The starting design is a nanobody that sits against a helical face of Cmr5, a bacterial protein associated with the CRISPR type III-B/RAMP module. Every structure and outcome here comes from computational prediction, and none from a binding measurement.

Target sequence: MSLTTRNKLEQGRAAMAYRYAEEGARLSKKKEYKSYVKKMPMMIKVNGLGAAVAFAFSKGAKNGEPSKDTPWGLIYHQLAEWVSTEKQLVSLGQKSFANALTELDSAQYRAVTNEVLALLNWMRRFSEGLIEGESEDI

Starting nanobody: QVQLVESGGGLVQAGGSLRLSCAASGSTSLIVFVGWYRQAPGKERELVAAILFGEGRTYYADSVKGRFTISRDNAKNTVYLQMNSLKPEDTAVYYCAALALNSPGYYWGQGTQVTVSS

A model of the two together, with the target as the first chain:
């Protein structure tokens, strides 16, 4: 893949990440959204993508389903949309995003993991620029 | 490395206009985002307008929509902020900031003062 092609991929990733961060900035709990976007890359690196996404599912759930009105639920849905609809790296069918990840082979799992980390890096950067202050989660 | 230099600030009467420039030098081909921020005394810095280089998409804070326009001149490696219908509340130091591929964080300019008198 050429350097020009890599730059265009990053620019496309950055554009969508800005939209996602702007959605996060409109949440009542926007400071938590910013904090979670900053922390999730390490959660993925330490515990794996599947575990981090399942955690977001659980913490973001209302009535058993991740809600876009919660910080973790919004992040969950944003990652699902990016890798399934926008990048078409994961086919969901009738499965939840969390369950679909369990069916990937090793190469697919690495590719989705790398894509999610690249997106989160941009989401973090834009959240820092769009959302003032820090969440004090004591 | 990216260096940013703002210019075009000054004193203007309410209702007037100013055009700010953010000239970029260094590894400018790696820039993917430029934002204009402002900071008034005693207030936190806020994003007022931004442009994404890949698609040219622009974003504006609600307080400046319809009055400010961000644009880019690729040939000059310069991003502009056209500020129309200025209000005393727009008085601040204006900074441009950029994100580049592989940068650890934002590159910031030194700022330019905008003062809007009644």
């Amino acid at each position: 893949m050429s350097l020009t092609t890599r730059n265009k991929l990053e620019q496309g990733r950055a554009a969508m990440a800005y939209r996602y961060a702007e959605e996060g900035a409109r949440l009542s709990k926007k400071k938590e959204y910013k904090s979670y976007v900053k922390k999730m890359p390490m959660m993925i690196k330490v515990n794996g993508l599947g575990a981090a996404v399942a955690f977001a599912f659980s913490k973001g759930a209302k009535n058993g389903e991740p809600s876009k009105d919660t910080p973790w639920g919004l992040i969950y849905h944003q990652l699902a949309e990016w890798v399934s609809t926008e990048k078409q790296l994961v086919s969901l069918g009738q499965k939840s995003f969390a369950n679909a990840l369990t069916e990937l082979d090793s190469a697919q799992y690495r590719a989705v993991t790398n894509e999610v980390l690249a997106l989160l890096n941009w989401m973090r950067r834009f959240s820092e620029g769009l959302i003032e202050g820090e969440s004090e989660d004591i | 490395q990216v260096q940013l230099v703002e210019s075009g600030g000054g004193l203007v009467q309410a209702g007037g206009s100013l055009r700010l420039s953010c000239a970029a030098s260094g590894s400018t081909s790696l820039i993917v985002f430029v934002g204009w921020y402002r900071q008034a005394p005693g207030k936190e810095r806020e994003l007022v307008a931004a442009i994404l280089f890949g698609e040219g998409r622009t974003y504006y804070a609600d307080s400046v929509k319809g009055r400010f326009t961000i644009s880019r001149d690729n040939a000059k490696n310069t991003v502009y902020l056209q500020m129309n219908s200025l209000k005393p509340e727009d008085t601040a130091v204006y900074y441009c900031a950029a994100l580049a591929l592989n940068s650890p964080g934002y590159y910031w300019g030194q700022g330019t003062q905008v003062t809007v008198s009644s």

Residues are numbered sequentially along each chain, without an antibody numbering scheme. In the binder's CDR1, V32 rests against target Q11 and W122, and F33 against target Y18 and F126. In CDR2, L52 meets target A15, Y18 and F126, Y59 lies on target Y18 and E22, and R57 touches the similarly charged target R19.

In CDR3, L99 covers target W122, R125 and F126, while L101 reaches target N7 and E10. Binder S103 makes a backbone hydrogen bond with target R125, and binder Y106 bonds to that arginine's backbone while lying against it and target G129. Framework E44 touches another acid, target E132.

The first mutant changes F to L at position 53, R to K at position 57 and L to I at position 101, and it is expected to help. Position 53 has no lasting target contact either way. K57 gives up the old arginine's contact with target R19, which may ease repulsion between positive charges. I101 keeps the packing on target N7 and E10 and adds a backbone hydrogen bond to target R125. Either effect could contribute, and all three edits carry forward.

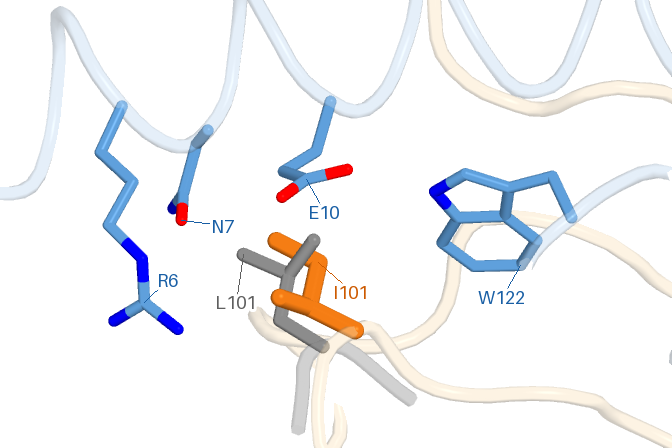
L to I at position 101 near target R6, N7, E10 and W122, with the old side chain gray, the new one orange and target residues blue. Only one of the repeated predictions is pictured each time, with dashes for its possible hydrogen bonds; the text counts only contacts that most of the models share.

Next come Y to H at position 59, L to I at position 99 and I to V at position 101, together expected to hurt badly against the best design so far. H59 trades target Y18 and E22 for L130. I99 keeps the same partners, but V101 loses the backbone bond to target R125. Binder A100 also loses its bond to that arginine, and binder Y106 its packing there. A new bond from binder G105 apparently cannot make up for the rearrangement.

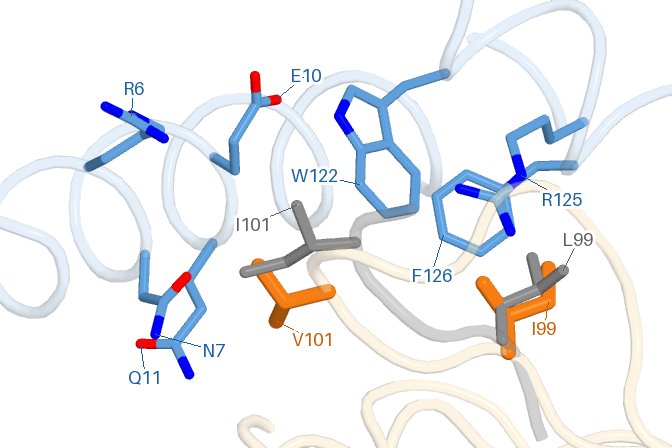
I to V at position 101 and L to I at position 99, with target N7, E10, W122 and R125.

Pairing S to V at position 29 with N to D at position 102 is expected to help. Position 29 only grazes target N7 before and after. D102 begins to brush target R6, where the asparagine had no stable contact, so charge attraction is a plausible contributor. These contacts are slender evidence, and binder L52 meanwhile loses its packing on target Y18. Both edits join the best design so far.

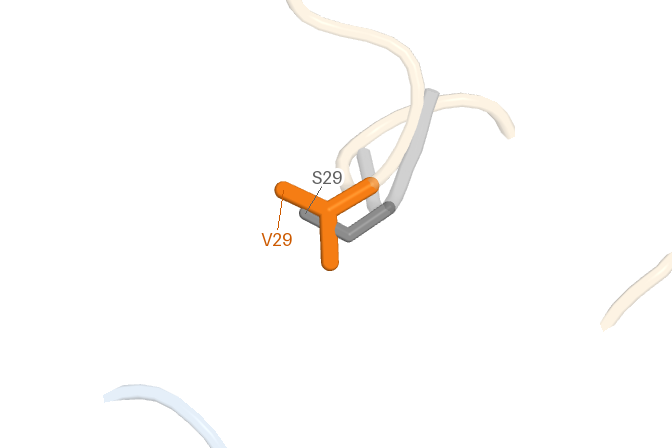
S to V at position 29, with no target residue near enough to draw.

With F to V at position 33 and G to K at position 54, the edits are expected to hurt severely. F33 had bridged the rings of target Y18 and F126, and G54 lay just within reach of target Q11. The mutant cannot be placed reliably on the target, so any explanation rests on the old contacts: valine may be too short for that bridge, or lysine too large for the glycine's spot.

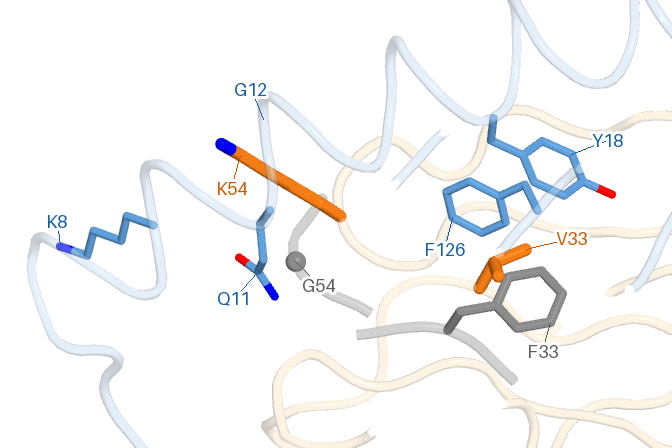
F to V at position 33 and G to K at position 54, with target Q11, Y18 and F126.

Changing A to L at position 100 and Y to I at position 106 is expected to hurt greatly. A100 had a backbone bond to target R125, and Y106 both bonded to that residue's backbone and lay against target G129. No dependable pose emerges. Isoleucine offers neither a flat ring nor a side-chain hydrogen bond donor, a possible cause, although the larger residue at 100 may share the blame.

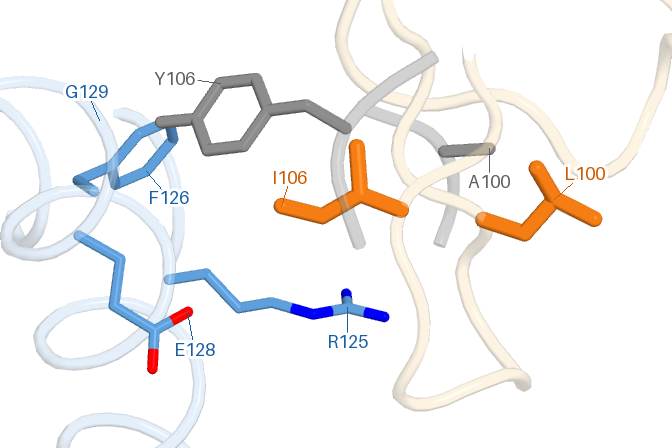
Y to I at position 106 and A to L at position 100, with target R125, F126 and G129.

Another mutant combines F to L at position 33, L to Q at position 99 and S to W at position 103. It is expected to hurt a great deal, and its placement is uncertain. F33 and L99 had together covered target Y18, W122 and F126, while S103 hydrogen-bonded to target R125. A lost ring, a polar amide on aromatic surface and a bulky replacement for serine are all plausible costs.

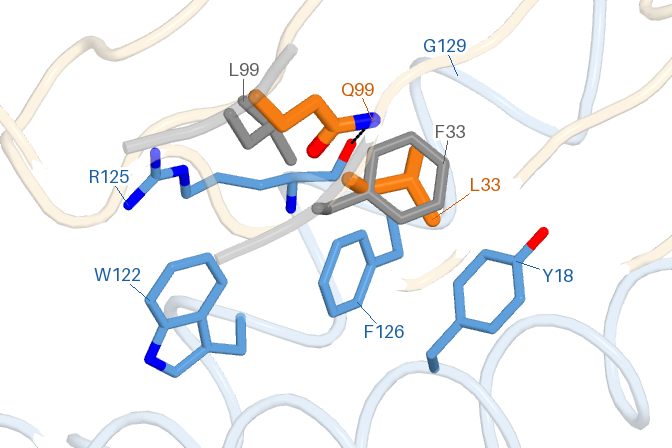
L to Q at position 99 and F to L at position 33, with target Y18, W122, R125 and F126.

Y to N at position 59 with Y to W at position 106 is expected to make little difference. In the best design so far, Y59 leans on target Y18 and hydrogen-bonds to target R19; N59 instead bonds to target Y18 and E22. W106 preserves the bond to the target R125 backbone and lies on target F126 and G129. Like tyrosine, tryptophan joins a ring to a donor, which may explain the even exchange. Neither edit is kept.

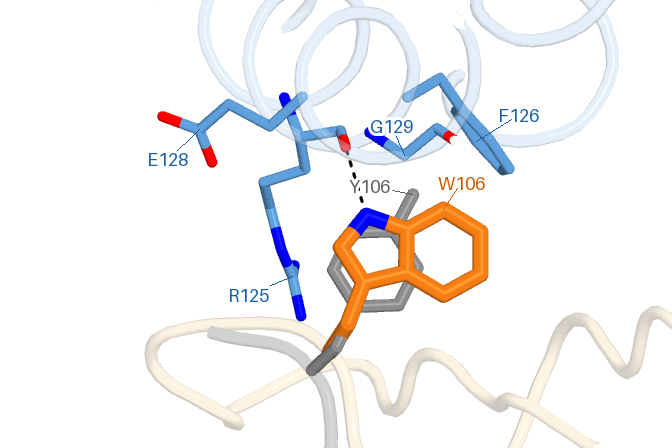
Y to W at position 106, with target R125, F126, E128 and G129.

Three edits, Y to S at position 59, L to F at position 99 and A to R at position 100, are expected to hurt heavily. The old residues engaged target Y18 and R19 and the patch around target R125; their replacements cannot be located with confidence. Phenylalanine may fit poorly where leucine lay, and R100 could bring positive charge close to the target's R125.

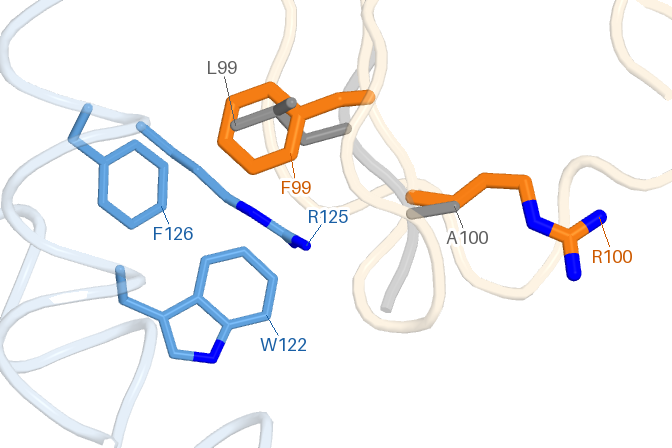
L to F at position 99 and A to R at position 100, with target W122, R125 and F126.

Taking V to S at position 29 and Y to F at position 106 is expected to hurt sharply, and no reliable pose results. Position 29 only skims target N7, and earlier designs docked with serine there. Suspicion therefore falls on F106, which lacks the hydroxyl to bond with the target R125 backbone, though this pair does not isolate it.

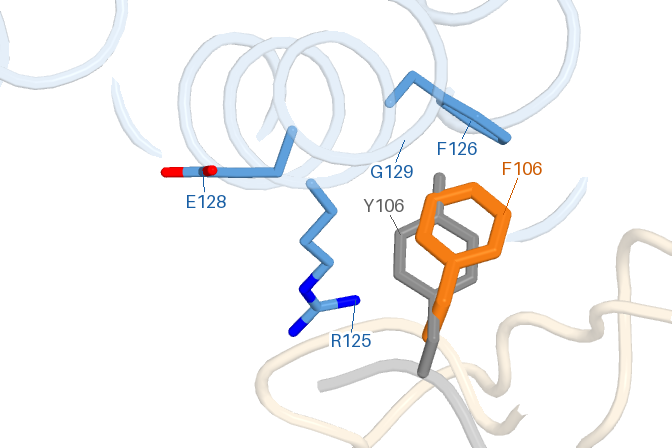
Y to F at position 106, with target R125, F126, E128 and G129.

In CDR2, A to W at position 50 and L to F at position 52 are expected to hurt badly. A50 had lightly touched target Y18, and L52 sat against target A15. The prediction settles on no clear arrangement. Both edits add bulk facing a helix, so crowding is a reasonable guess.

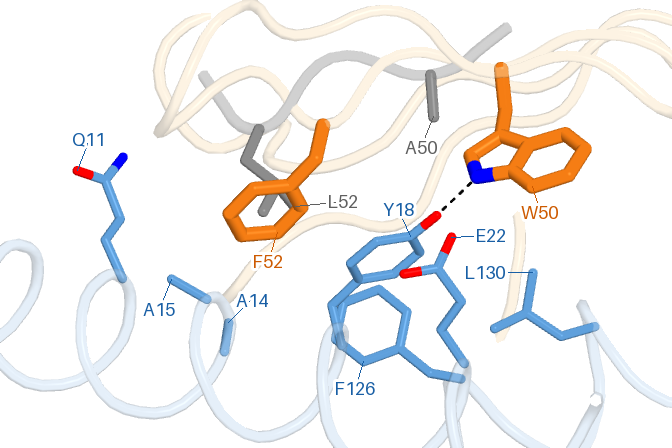
L to F at position 52 and A to W at position 50, with target A14, A15 and Y18.

A mutant carrying V to Y at position 32, Y to R at position 59 and L to F at position 99 is expected to hurt severely. V32 and L99 had both fitted against target W122, and Y59 bonded to target R19. The new contacts are unresolved, but larger rings might overfill the space around that tryptophan, and R59 might repel the target arginine.

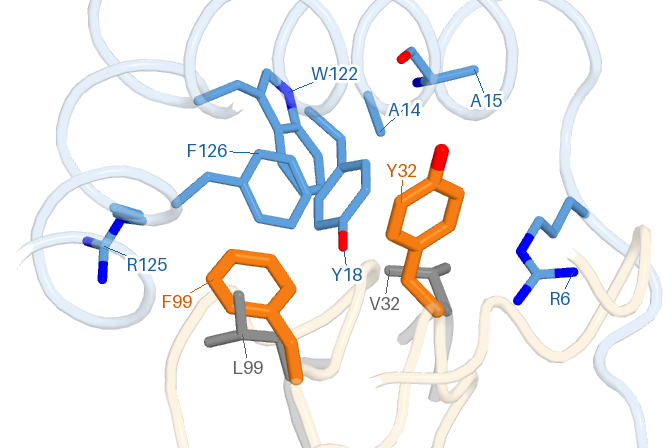
V to Y at position 32 and L to F at position 99, with target Y18, W122, R125 and F126.

L to V at position 52 together with Y to R at position 106 is expected to hurt greatly, leaving the docking in doubt. Valine may fall short of target A15, which leucine reached. Arginine can donate hydrogen bonds, but its flexible, charged chain is probably a poor substitute for a ring lying against target R125 and G129.

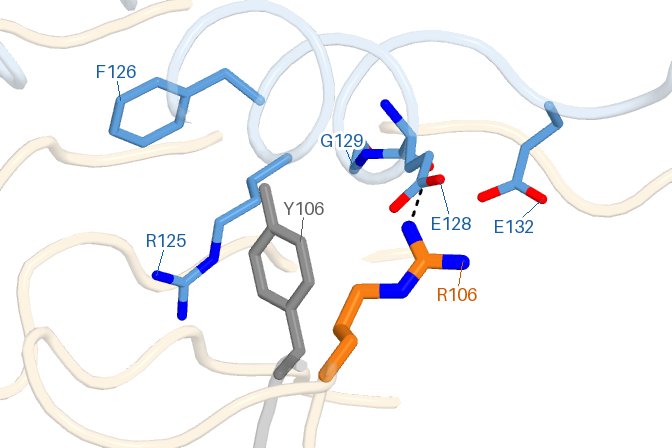
Y to R at position 106, with target R125, F126, G129 and E132.

Changing G to N at position 56 and Y to D at position 59 is expected to help greatly. Position 56 has no persistent target contact in either form. D59 gives up the bond to target R19, but hydrogen-bonds to target Y18 while still resting against it. Nearby, binder L52 regains target Y18, binder E55 meets target A15, and binder K57 is no longer close to target R19. The shorter side chain may let CDR2 settle better, despite placing an acid near target E22, though N56 could also shape the loop. Both edits carry forward.

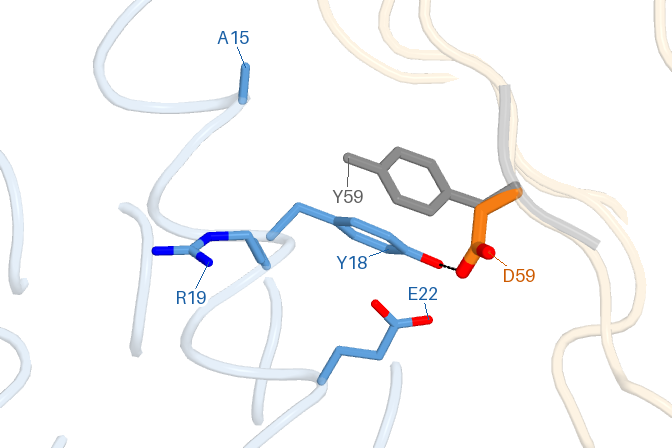
Y to D at position 59, with target A15, Y18, R19 and E22.

Against this new best design so far, L to W at position 99 and I to W at position 101 are expected to hurt badly. L99 had lain on target W122, R125 and F126, and I101 on target N7 and E10. The mutant has no trustworthy pose; perhaps the indole rings need more room than these sites offer.

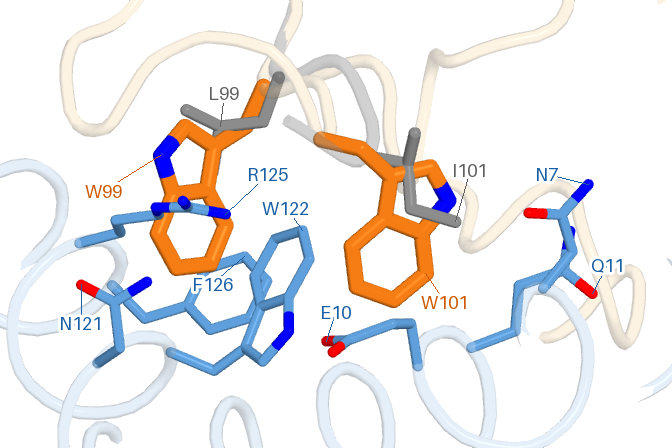
I to W at position 101 and L to W at position 99, laid onto the earlier design's pose, with target N7, E10, W122 and R125.

The combination of I to E at position 101 and S to T at position 103 is expected to hurt a great deal. Both positions keep their backbone bonds to target R125, but E101 loses the packing on target N7 and E10, possibly repelled by the latter. The pose shifts: despite some new contacts, binder L30, L47 and L99 part from target N7, Y18 and W122, respectively. Backbone bonds alone seem insufficient to preserve the fit.

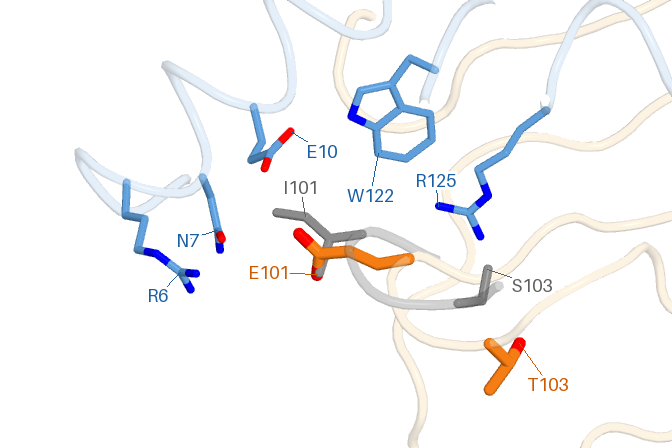
I to E at position 101 and S to T at position 103, with target N7, E10, W122 and R125.

With L to F at position 52 and I to L at position 101, the mutant is expected to hurt heavily and cannot be docked convincingly. L52 had touched target A15 and Y18. Leucine at 101 allowed a pose in the starting design, though without isoleucine's backbone bond to target R125. Crowding by F52 is thus a suspect, and the reversion may add to the cost.

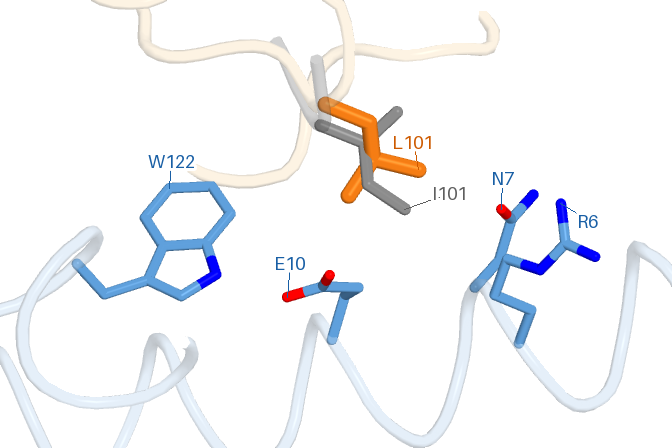
I to L at position 101, with target R6, N7, E10 and W122.

A to I at position 100 and S to Y at position 103 are expected to hurt sharply. I100 and binder P104 gain backbone bonds to target R125, and Y103 retains one. However, binder I101 loses its own, and binder L30 leaves target N7. Larger side chains may distort the loop, but the contacts do not explain so large a drop.

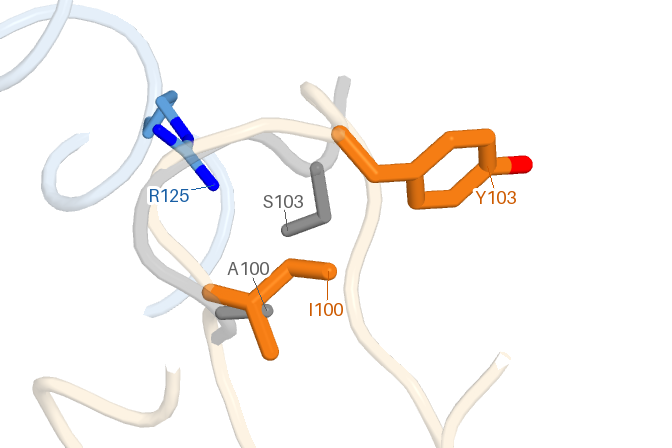
A to I at position 100 and S to Y at position 103, with target R125.

Combining A to I at position 50, I to W at position 101 and Y to W at position 106 is expected to hurt severely, with no credible placement. W106 was tolerated earlier alongside N59. The likelier trouble is added bulk where A50 met target Y18 or where I101 met target N7 and E10.

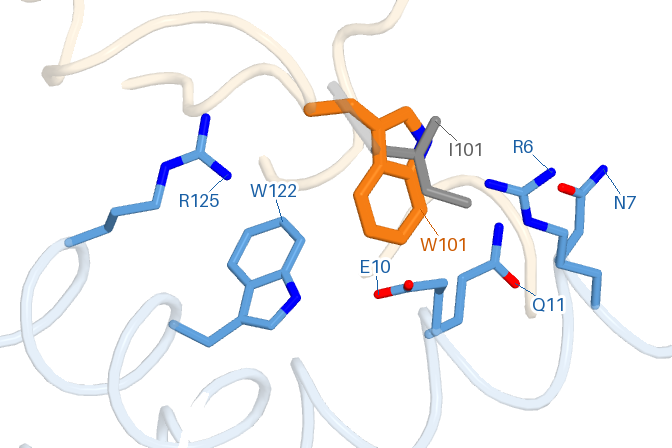
I to W at position 101, with target N7, E10, W122 and R125.

The best design overall is the mutant that introduced N56 and D59, which also carries V29, L53, K57, I101 and D102. Together these edits are expected to help greatly relative to the start, and the interface is predicted with confidence.

Final nanobody: QVQLVESGGGLVQAGGSLRLSCAASGSTVLIVFVGWYRQAPGKERELVAAILLGENKTDYADSVKGRFTISRDNAKNTVYLQMNSLKPEDTAVYYCAALAIDSPGYYWGQGTQVTVSS

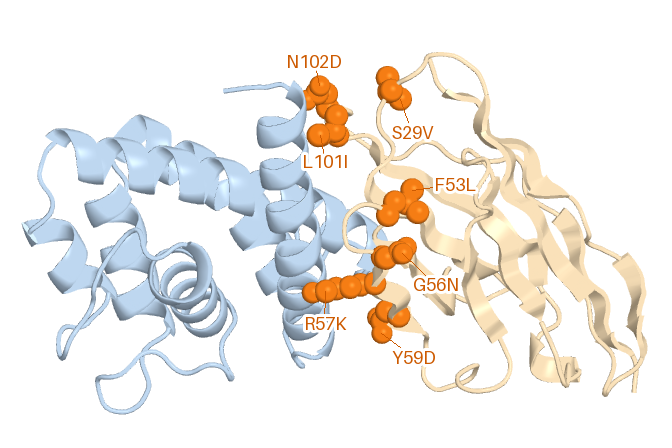
The whole final complex, with the target pale blue, the binder pale orange and side chains that differ from the start as orange spheres.

The predictions favor a binder that covers the target's aromatic Y18, W122 and F126 with closely fitted hydrophobic side chains: valine at 32, phenylalanine at 33, alanine at 50 and leucines at 52 and 99. The framework extends this surface, with L47 against target Y18 and L130, and Y37 bonded to the backbone of target G129. At 59, a short side chain that hydrogen-bonds to target Y18 suits the site, aspartate being the choice in the best design.

Around target R125, they favor a CDR3 that keeps small residues at 100 and 103 and makes backbone bonds from 101 and 103. Isoleucine at 101 also covers target N7 and E10, and aspartate at 102 forms a salt bridge with target R6 in the final model. Position 106 appears to need a ring with a hydrogen bond donor, either tyrosine or possibly tryptophan.

The changes to avoid, by these predictions, are extra bulk at 32, 50, 52, 99, 100, 101 or 103, loss of the ring at 33 or 106, an acid at 101, and positive charge close to target R19 or R125. Even conservative swaps at 52, 99 and 101 appear in mutants that fare poorly. Because every mutant carries several edits, each of these single-position preferences remains an inference.